# A nanobody against a DUF1059 domain-containing protein

The starting design is a nanobody of 122 residues that sits against a helical surface of its target, a DUF1059 domain-containing protein from Ignavibacteria.

Target sequence: MMNYQLKCKDLGFDSCDFISTGNSDNELKRKFYFHTMISHEKELKQMAEEKKIELHNLVKRILDNQN

Starting nanobody: DVQLVESGGGSVQAGGSLRLSCAASGRTVRNYVFAWFRQAPGKEREFVVAIEWSTRSTSYADSVKGRFTISVDNAKDTVYLQMNSLKPEDTAVYYCAAVPPREGFRPEFEYWGLGTQVTVSS

Folding the sequences together gives this model.
């Protein structure tokens, strides 16, 4: 089994080196969304709602492919 | 619902220390994200530090790293901010904020306290 990983760069945050890891999908997602909420606040507040939904769906696909 | 009450603010000389408390009531918040923000007169509110309670993940603003520490107390449903090596530029009203965990890219905090004043004299 591969580590569960979720990289900021995979979501288009190209200058961010953050990688979330965890022992479960829930732990990994909590860490990832926490990081983006704090570290990417300005980008997220300026981002179109449709893009946020697209990125959330991308997170789901990335994690599903790692299972 | 959730109410947040800050305490522990006051006046201190530069180089001193203060500990702020944020007491949560209304329901258990042990899986919420908590943050401290601050606002000085005439400035926008700025981020200080946050903690994701269940994972203990933290994020600090660069201006406070190494001087401020966030922590939580499960028994008291309370979040603390230990502020050491205080500087006059730390003078502000400090606000506690919280949000239940959410999936998705929503950066907004849902619950806010009324704030506690911190004044650091040179």
């Amino acid at each position: 089994m591969m580590n569960y990983q979720l990289k900021c760069k995979d979501l288009g945050f190209d200058s961010c080196d953050f990688i979330s890891t965890g022992n479960s999908d829930n732990e990994l997602k909590r860490k990832f969304y926490f990081h983006t909420m704090i570290s990417h606040e300005k980008e997220l507040k300026q981002m179109a709602e449709e893009k946020k939904i697209e990125l959330h769906n991308l997170v789901k696909r990335i994690l599903d492919n790692q299972n | 619902d959730v109410q947040l009450v800050e305490s522990g603010g006051g006046s201190v000389q530069a180089g001193g220390s203060l500990r702020l408390s944020c007491a949560a009531s209304g329901r258990t918040v042990r899986n919420y994200v908590f943050a401290w923000f601050r606002q000085a007169p005439g400035k926008e509110r700025e981020f200080v530090v946050a903690i994701e309670w269940s994972t203990r993940s933290t994020s600090y603003a660069d201006s406070v790293k190494g001087r401020f520490t966030i922590s939580v107390d499960n028994a008291k449903d309370t979040v603390y901010l230990q502020m050491n090596s205080l500087k006059p530029e730390d003078t502000a009203v400090y606000y506690c904020a919280a949000v239940p965990p959410r999936e998705g890219f929503r950066p907004e905090f849902e619950y806010w306290g009324l704030g506690t004043q911190v004044t650091v004299s040179s």

The nanobody's CDR2 loop lies over target R30, K31 and F34, with framework F47 against target I38. Its CDR3 loop runs across target M37 and reaches toward L44 and H56. Numbering is sequential along each chain, not by an antibody scheme. All structures and binding effects here are model predictions, and experiments might show something different. Each design modifies the incumbent, the best design so far, and is compared with it.

1. What does S57I do in CDR2? It is expected to make little difference. Serine already rests against target F34, and the larger isoleucine keeps that contact while reaching target K31. The extra nonpolar surface fits but brings no clear gain, so the starting design remains the incumbent.

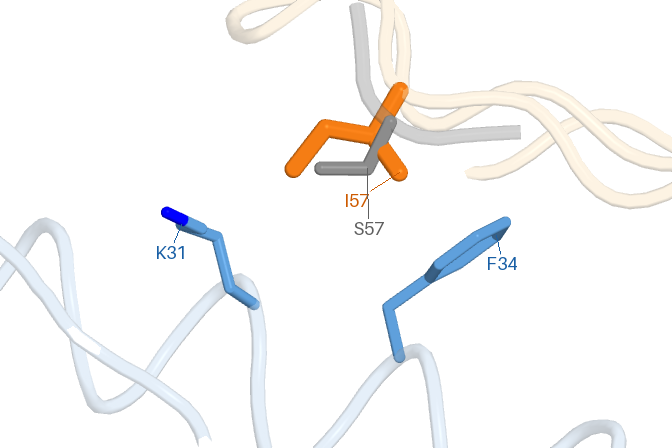
S57I beside target K31 and F34, with the old side chain gray, the new one orange and target residues blue. These views use one predicted model apiece and draw its polar contacts as dashes; some don't hold up in repeat predictions, and the text doesn't count them.

2. How does N31K+E103K fare in CDR1 and CDR3? The pair is expected to hurt and is dropped. Binder E103 formed a salt bridge with target K29 and lay against Y33 and H56, whereas lysine only grazes the latter two. Position 31 loses its faint contact with target R30, and several CDR2 contacts go, although binder R102 gains target M37. Adding positive charge near target K29 and R30 is a plausible cause, but neither change is isolated.

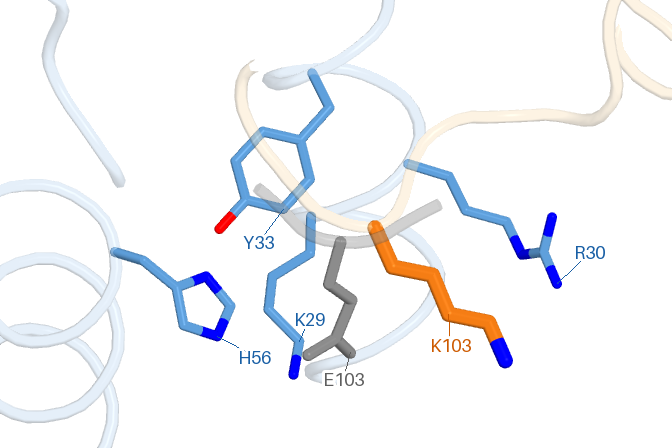
E103K with target K29, R30, Y33 and H56.

3. What follows from E52W in CDR2? It is expected to hurt, so glutamate stays. Tryptophan still lies against target R30 and F34 but cannot form the salt bridge to R30. Nearby, binder S54 loses its hydrogen bond to that arginine and binder T55 leaves target K31. The site appears to suit an acid better than a bulky ring.

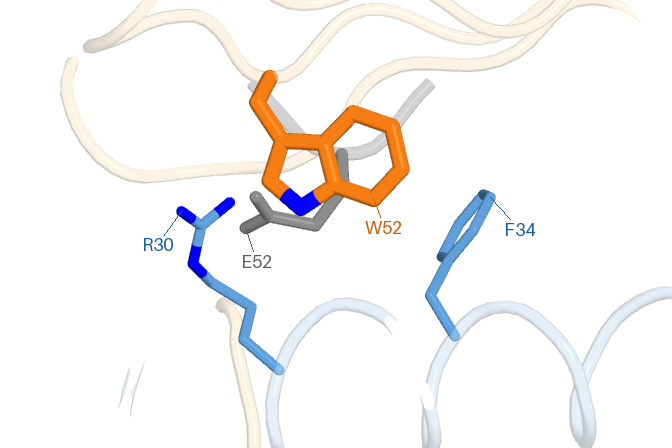
E52W with target R30 and F34.

4. What happens with N31E+T58M+P101E+F105V, spread over all three loops? The set is expected to hurt badly and is discarded. The model cannot place this nanobody reliably. Binder N31, T58 and P101 made only marginal contacts, but F105 nestled among target F32, Y33, T36, L44, K52, L55, H56 and V59. Valine probably cannot fill that largely nonpolar pocket, though the other changes may contribute.

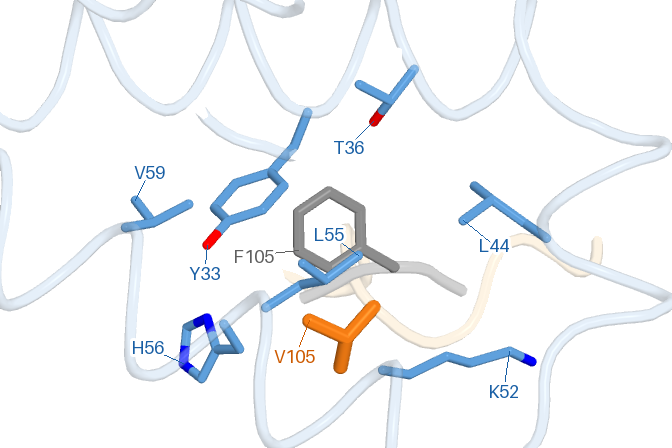
F105V, overlaid on the earlier pose, with target Y33, T36, L44, K52, L55, H56 and V59.

5. What is the effect of R106Y in CDR3? This change is expected to hurt severely and is not kept. Arginine formed a salt bridge with target E49 while sitting near the like charge of target K52. Tyrosine removes the charge and adds a rigid ring, but with no trustworthy arrangement of the complex, the contacts cannot show which matters.

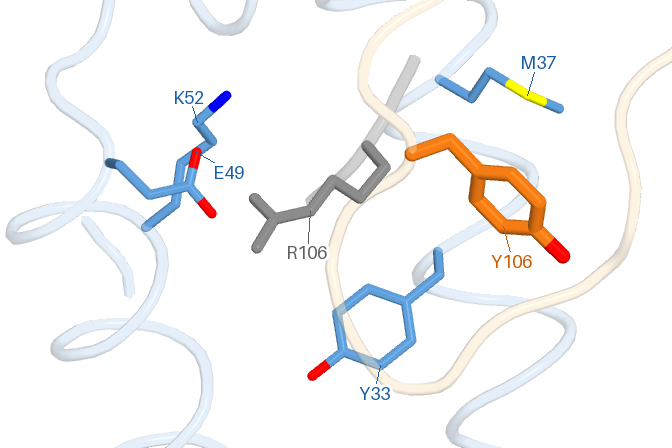
R106Y with target Y33, M37, E49 and K52.

6. How do the CDR3 changes F105Y+F109V turn out? Together they are expected to hurt greatly, and the incumbent stands. No dependable binding mode emerges. Tyrosine would bring a polar hydroxyl into the pocket that held binder F105, while valine removes the ring that covered target M37 and I38. Either could be responsible.

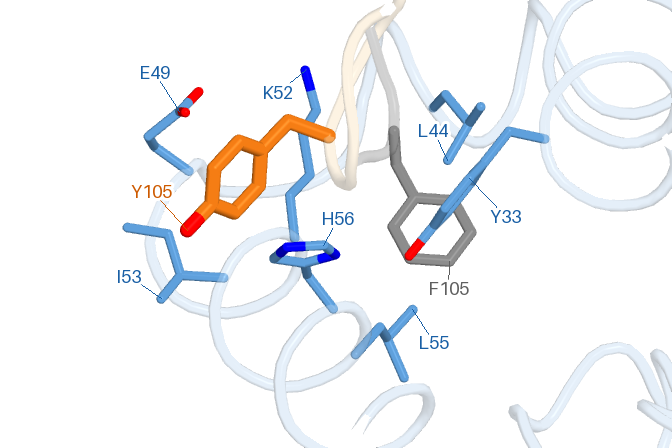
F105Y, overlaid on the earlier pose, with target residues including Y33, L44, K52, L55 and H56.

7. What comes of N31G+P101A in CDR1 and CDR3? Predicted binding is essentially unchanged, and neither is adopted. Both original residues only brushed target R30. Glycine still does, alanine has no lasting contact, and binder V33 picks up target M37. These two side chains seem to contribute little in the starting design.

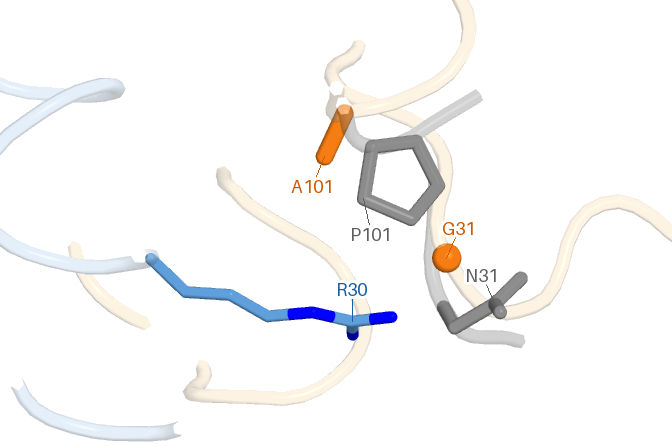
P101A and N31G with target R30.

8. What does N31D do in CDR1? It is expected neither to help nor to hurt, so asparagine stays. A glancing contact with target R30 becomes a backbone hydrogen bond, but no salt bridge appears. An acid near an arginine does not necessarily pair with it.

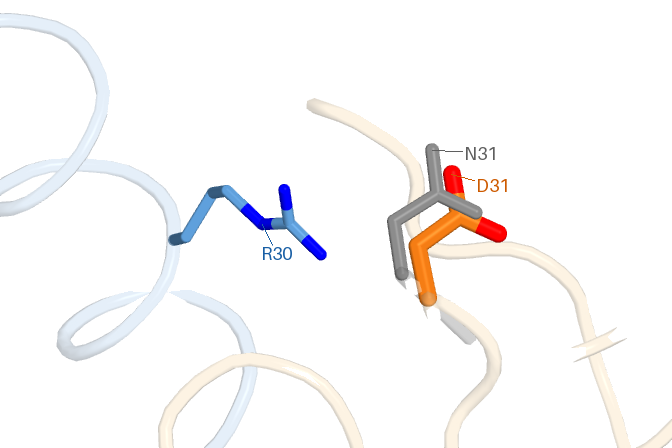
N31D with target R30.

9. How does P107V fare in CDR3? It is expected to help, and this design becomes the incumbent. Valine lies against target E41, L44 and K45, just as proline did. Binder E103 loses contact with target Y33, and binder R106 moves away from both E49 and K52 on the target, shedding a salt bridge and a repulsion. Removing proline's backbone constraint may let the loop settle better, though the contacts alone do not explain the gain.

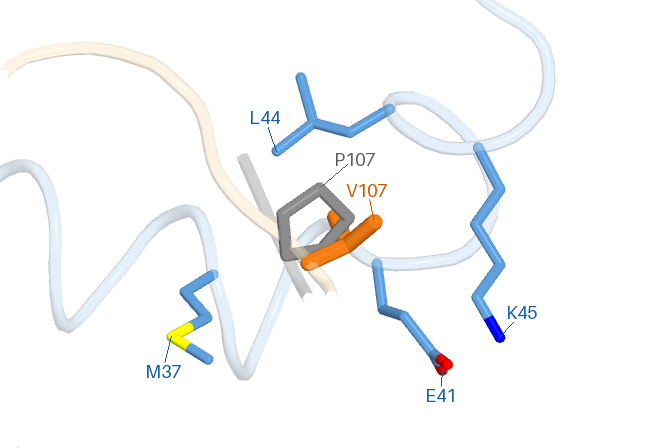
P107V with target M37, E41, L44 and K45.

10. What happens with F109S in CDR3? The change is expected to hurt sharply and is rejected. In the incumbent, phenylalanine rests on target M37, and with serine the model finds no convincing placement. Aromatic rings pair well with methionine, and a small polar residue probably leaves both that contact and the loop unsupported.

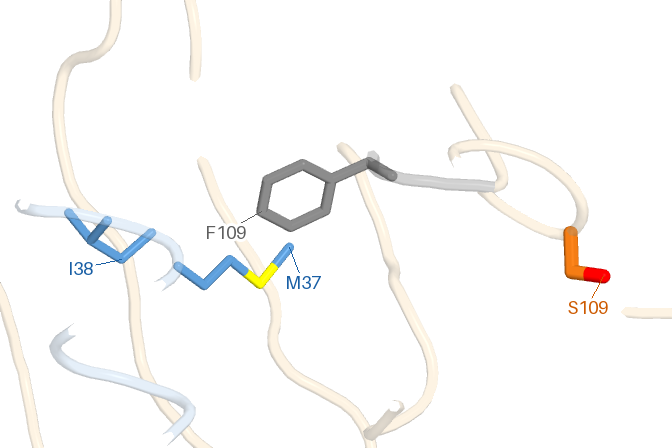
F109S, overlaid on the earlier pose, with target M37 and I38.

11. What is the result of V99T+E108D in CDR3? No appreciable effect is expected, and the incumbent is retained. Threonine has valine's shape but is more polar, and it meets target M37 only lightly where valine sat against it. Aspartate skims M37 as glutamate did. These modest changes seem tolerable together.

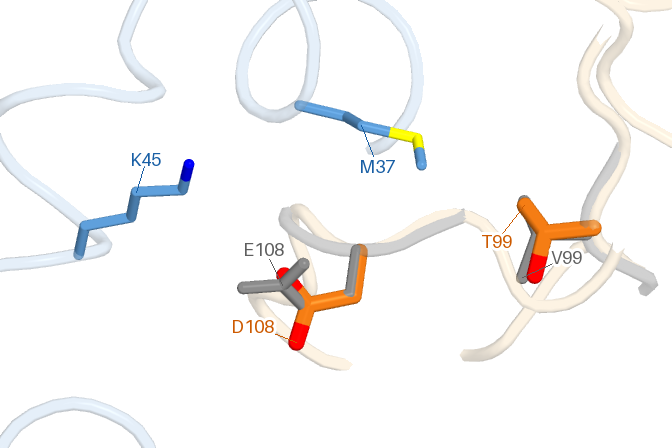
V99T and E108D with target M37 and K45.

12. What does E52D do in CDR2? Binding is predicted to stay about level, so the change is not taken up. The shorter acid keeps the salt bridge to target R30 and the contact with F34, although binder S54 loses its hydrogen bond. Set beside E52W, this suggests that charge matters more here than exact length.

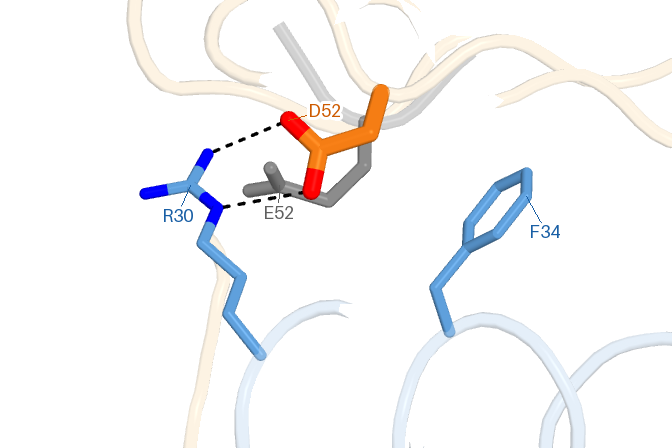
E52D with target R30 and F34.

13. How does N31Q+S54Y+G104Q+R106F, spanning all three loops, turn out? It is expected to hurt heavily and is set aside. The complex cannot be modelled with confidence. Binder S54 had hydrogen-bonded to target R30, while the other three made light contacts, G104 with target Y33 and H56. Replacing that glycine could restrict the turn beside binder F105, and position 106 again receives a large ring, but the blame cannot be assigned.

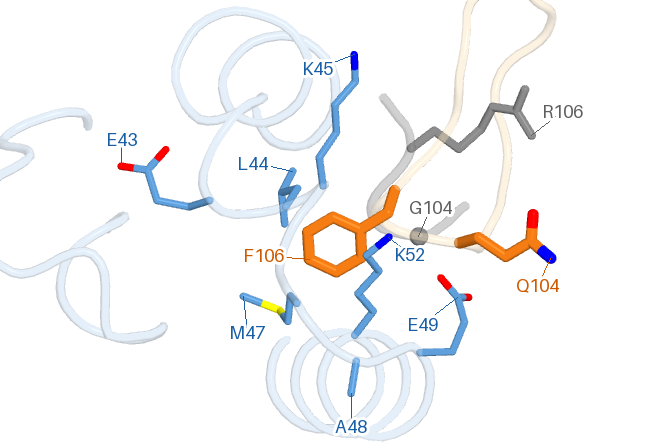
R106F and G104Q, overlaid on the earlier pose, with target residues including L44, K45, E49 and K52.

14. What follows from T55Y+F105R in CDR2 and CDR3? The pair is expected to hurt a great deal and is not carried forward. Arginine only grazes target Y33 and H56 at the pocket phenylalanine occupied, and position 55 trades target K31 for R30. The nanobody repositions, forming a salt bridge from its E44 to target K42 but losing several CDR2 contacts. The cost of burying a charge probably keeps arginine out, though tyrosine's share is unknown.

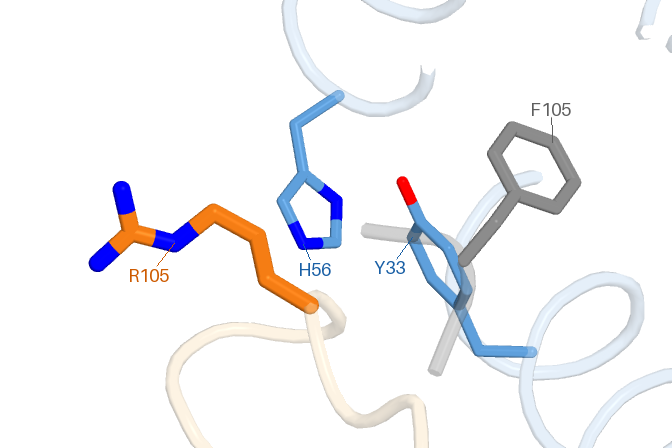
F105R with target Y33 and H56, the old binder overlaid on the new pose.

15. What comes of N31D+I51P in CDR1 and CDR2? This design is expected to hurt markedly, so the incumbent holds. Both positions lose their light contacts, with target R30 and F34 respectively. Binder E52 also comes away from those residues, and binder A50 from target I38. Since N31D was neutral in the starting design, the likelier cause is proline distorting the strand that carries A50 and E52.

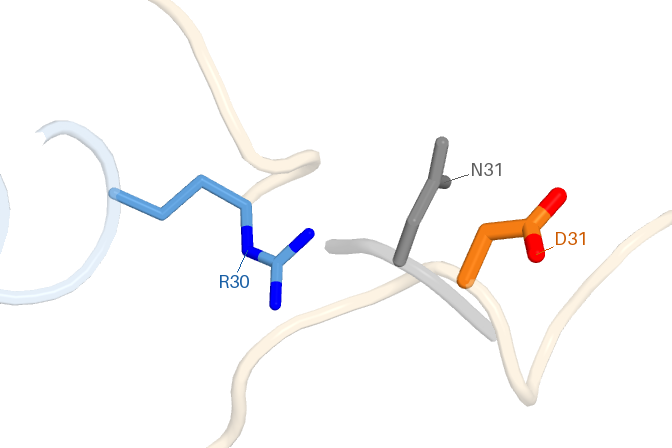
N31D with target R30.

16. What happens with N31H+T55R+V99I+G104E across the three loops? These changes are expected to hurt severely and are abandoned. No reliable complex is predicted. Arginine would put positive charge where threonine met target K31, isoleucine adds bulk beside target M37, and glutamate replaces the flexible CDR3 glycine. Their effects cannot be separated.

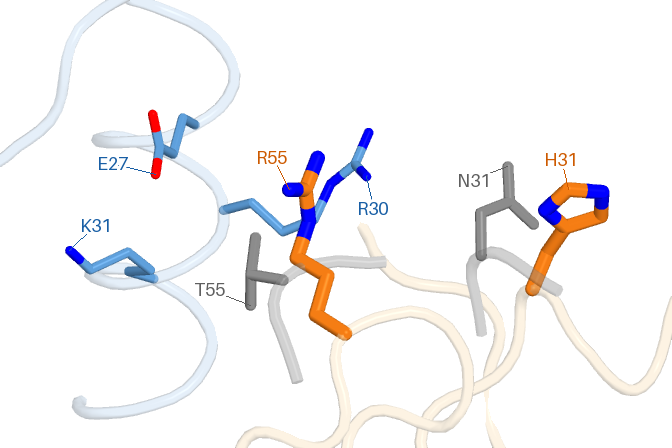
T55R and N31H with target E27, R30 and K31.

17. What does I51A do in CDR2? Little change is expected, and isoleucine stays. Alanine brushes target F34 as isoleucine did, though binder E52 no longer lies as closely against target R30. The large side chain seems dispensable, which supports a backbone explanation for the design containing I51P.

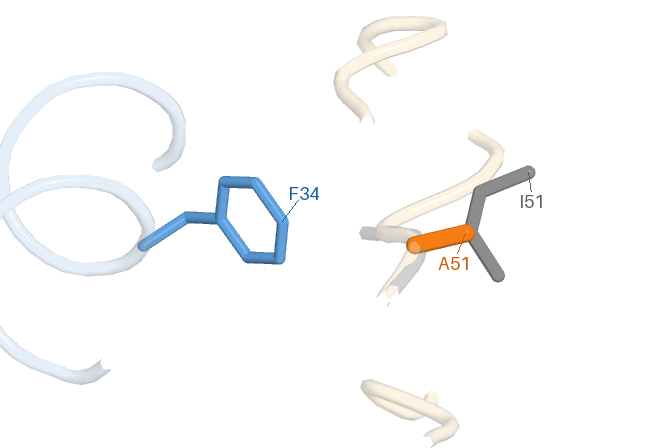
I51A with target F34.

18. How does E52D+S54L+P101L+F109Y fare in CDR2 and CDR3? The combination is expected to help and becomes the incumbent. Aspartate keeps the salt bridge to target R30, and L54 replaces a hydrogen bond with nonpolar contact against that arginine, which binder T55 now meets too. Binder L101, whose proline predecessor lay against R30, adds target F34 and a backbone hydrogen bond to R30. Binder Y109 keeps a ring on target M37. E52D alone was neutral, so fuller coverage of R30 and F34 is a plausible reason, but no single change can take the credit.

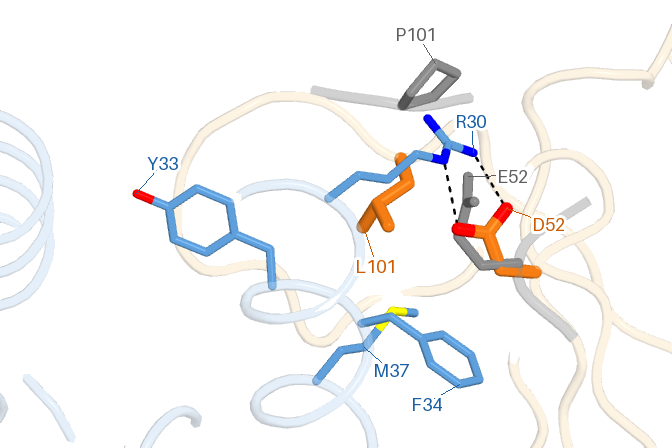
E52D and P101L with target R30, Y33, F34 and M37.

19. What is the effect of S57I+R106H in CDR2 and CDR3? This pair is expected to help, and both changes are kept. Isoleucine again adds target K31 to the contact with F34. Histidine only skims target M37, where arginine skimmed M37 and L44. Binder F105 now reaches target L11, binder V33 gains M37 and binder E103 regains Y33, while binder L101 loses its hydrogen bond. S57I was neutral earlier, so the gain may come from histidine, the pairing or the altered surroundings.

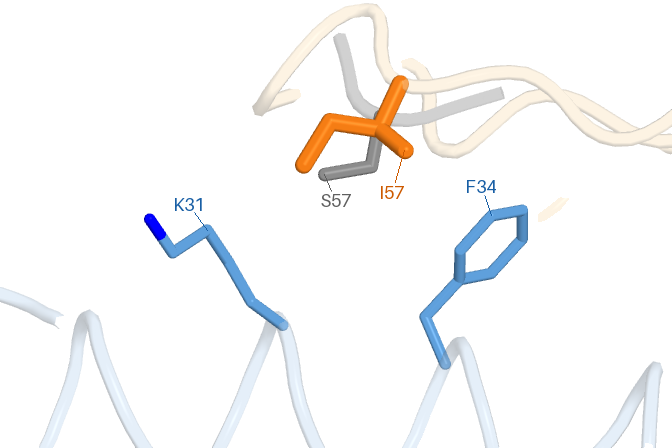
S57I with target K31 and F34.

The best design overall carries E52D+S54L+S57I+P101L+R106H+P107V+F109Y. It is predicted to bind far better than the start, with a confidently modelled interface.

Final nanobody: DVQLVESGGGSVQAGGSLRLSCAASGRTVRNYVFAWFRQAPGKEREFVVAIDWLTRITSYADSVKGRFTISVDNAKDTVYLQMNSLKPEDTAVYYCAAVPLREGFHVEYEYWGLGTQVTVSS

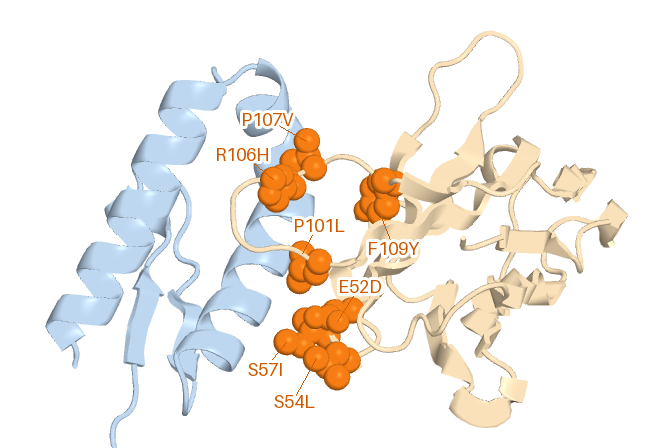
The whole final complex, with the target pale blue, the binder pale orange and side chains that differ from the start as orange spheres.

The predictions favor a binder with phenylalanine at 105, filling the pocket lined by target L11, F32, Y33, L44, L55 and V59, and an aromatic ring at 109 over target M37. They favor an acid at binder 52 for target R30 and glutamate at 103 for target K29. Around target R30, K31 and F34, the best design uses nonpolar side chains at 54, 57 and 101, although their separate contributions are unresolved. Valine is preferred to proline at binder 107, and histidine suits 106 in the final setting.

The predictions argue against tryptophan at binder 52, tyrosine at 106 and serine at 109. With less certainty, because these changes came with others, they also discourage proline at 51, lysine at 103 and replacing binder G104 or F105.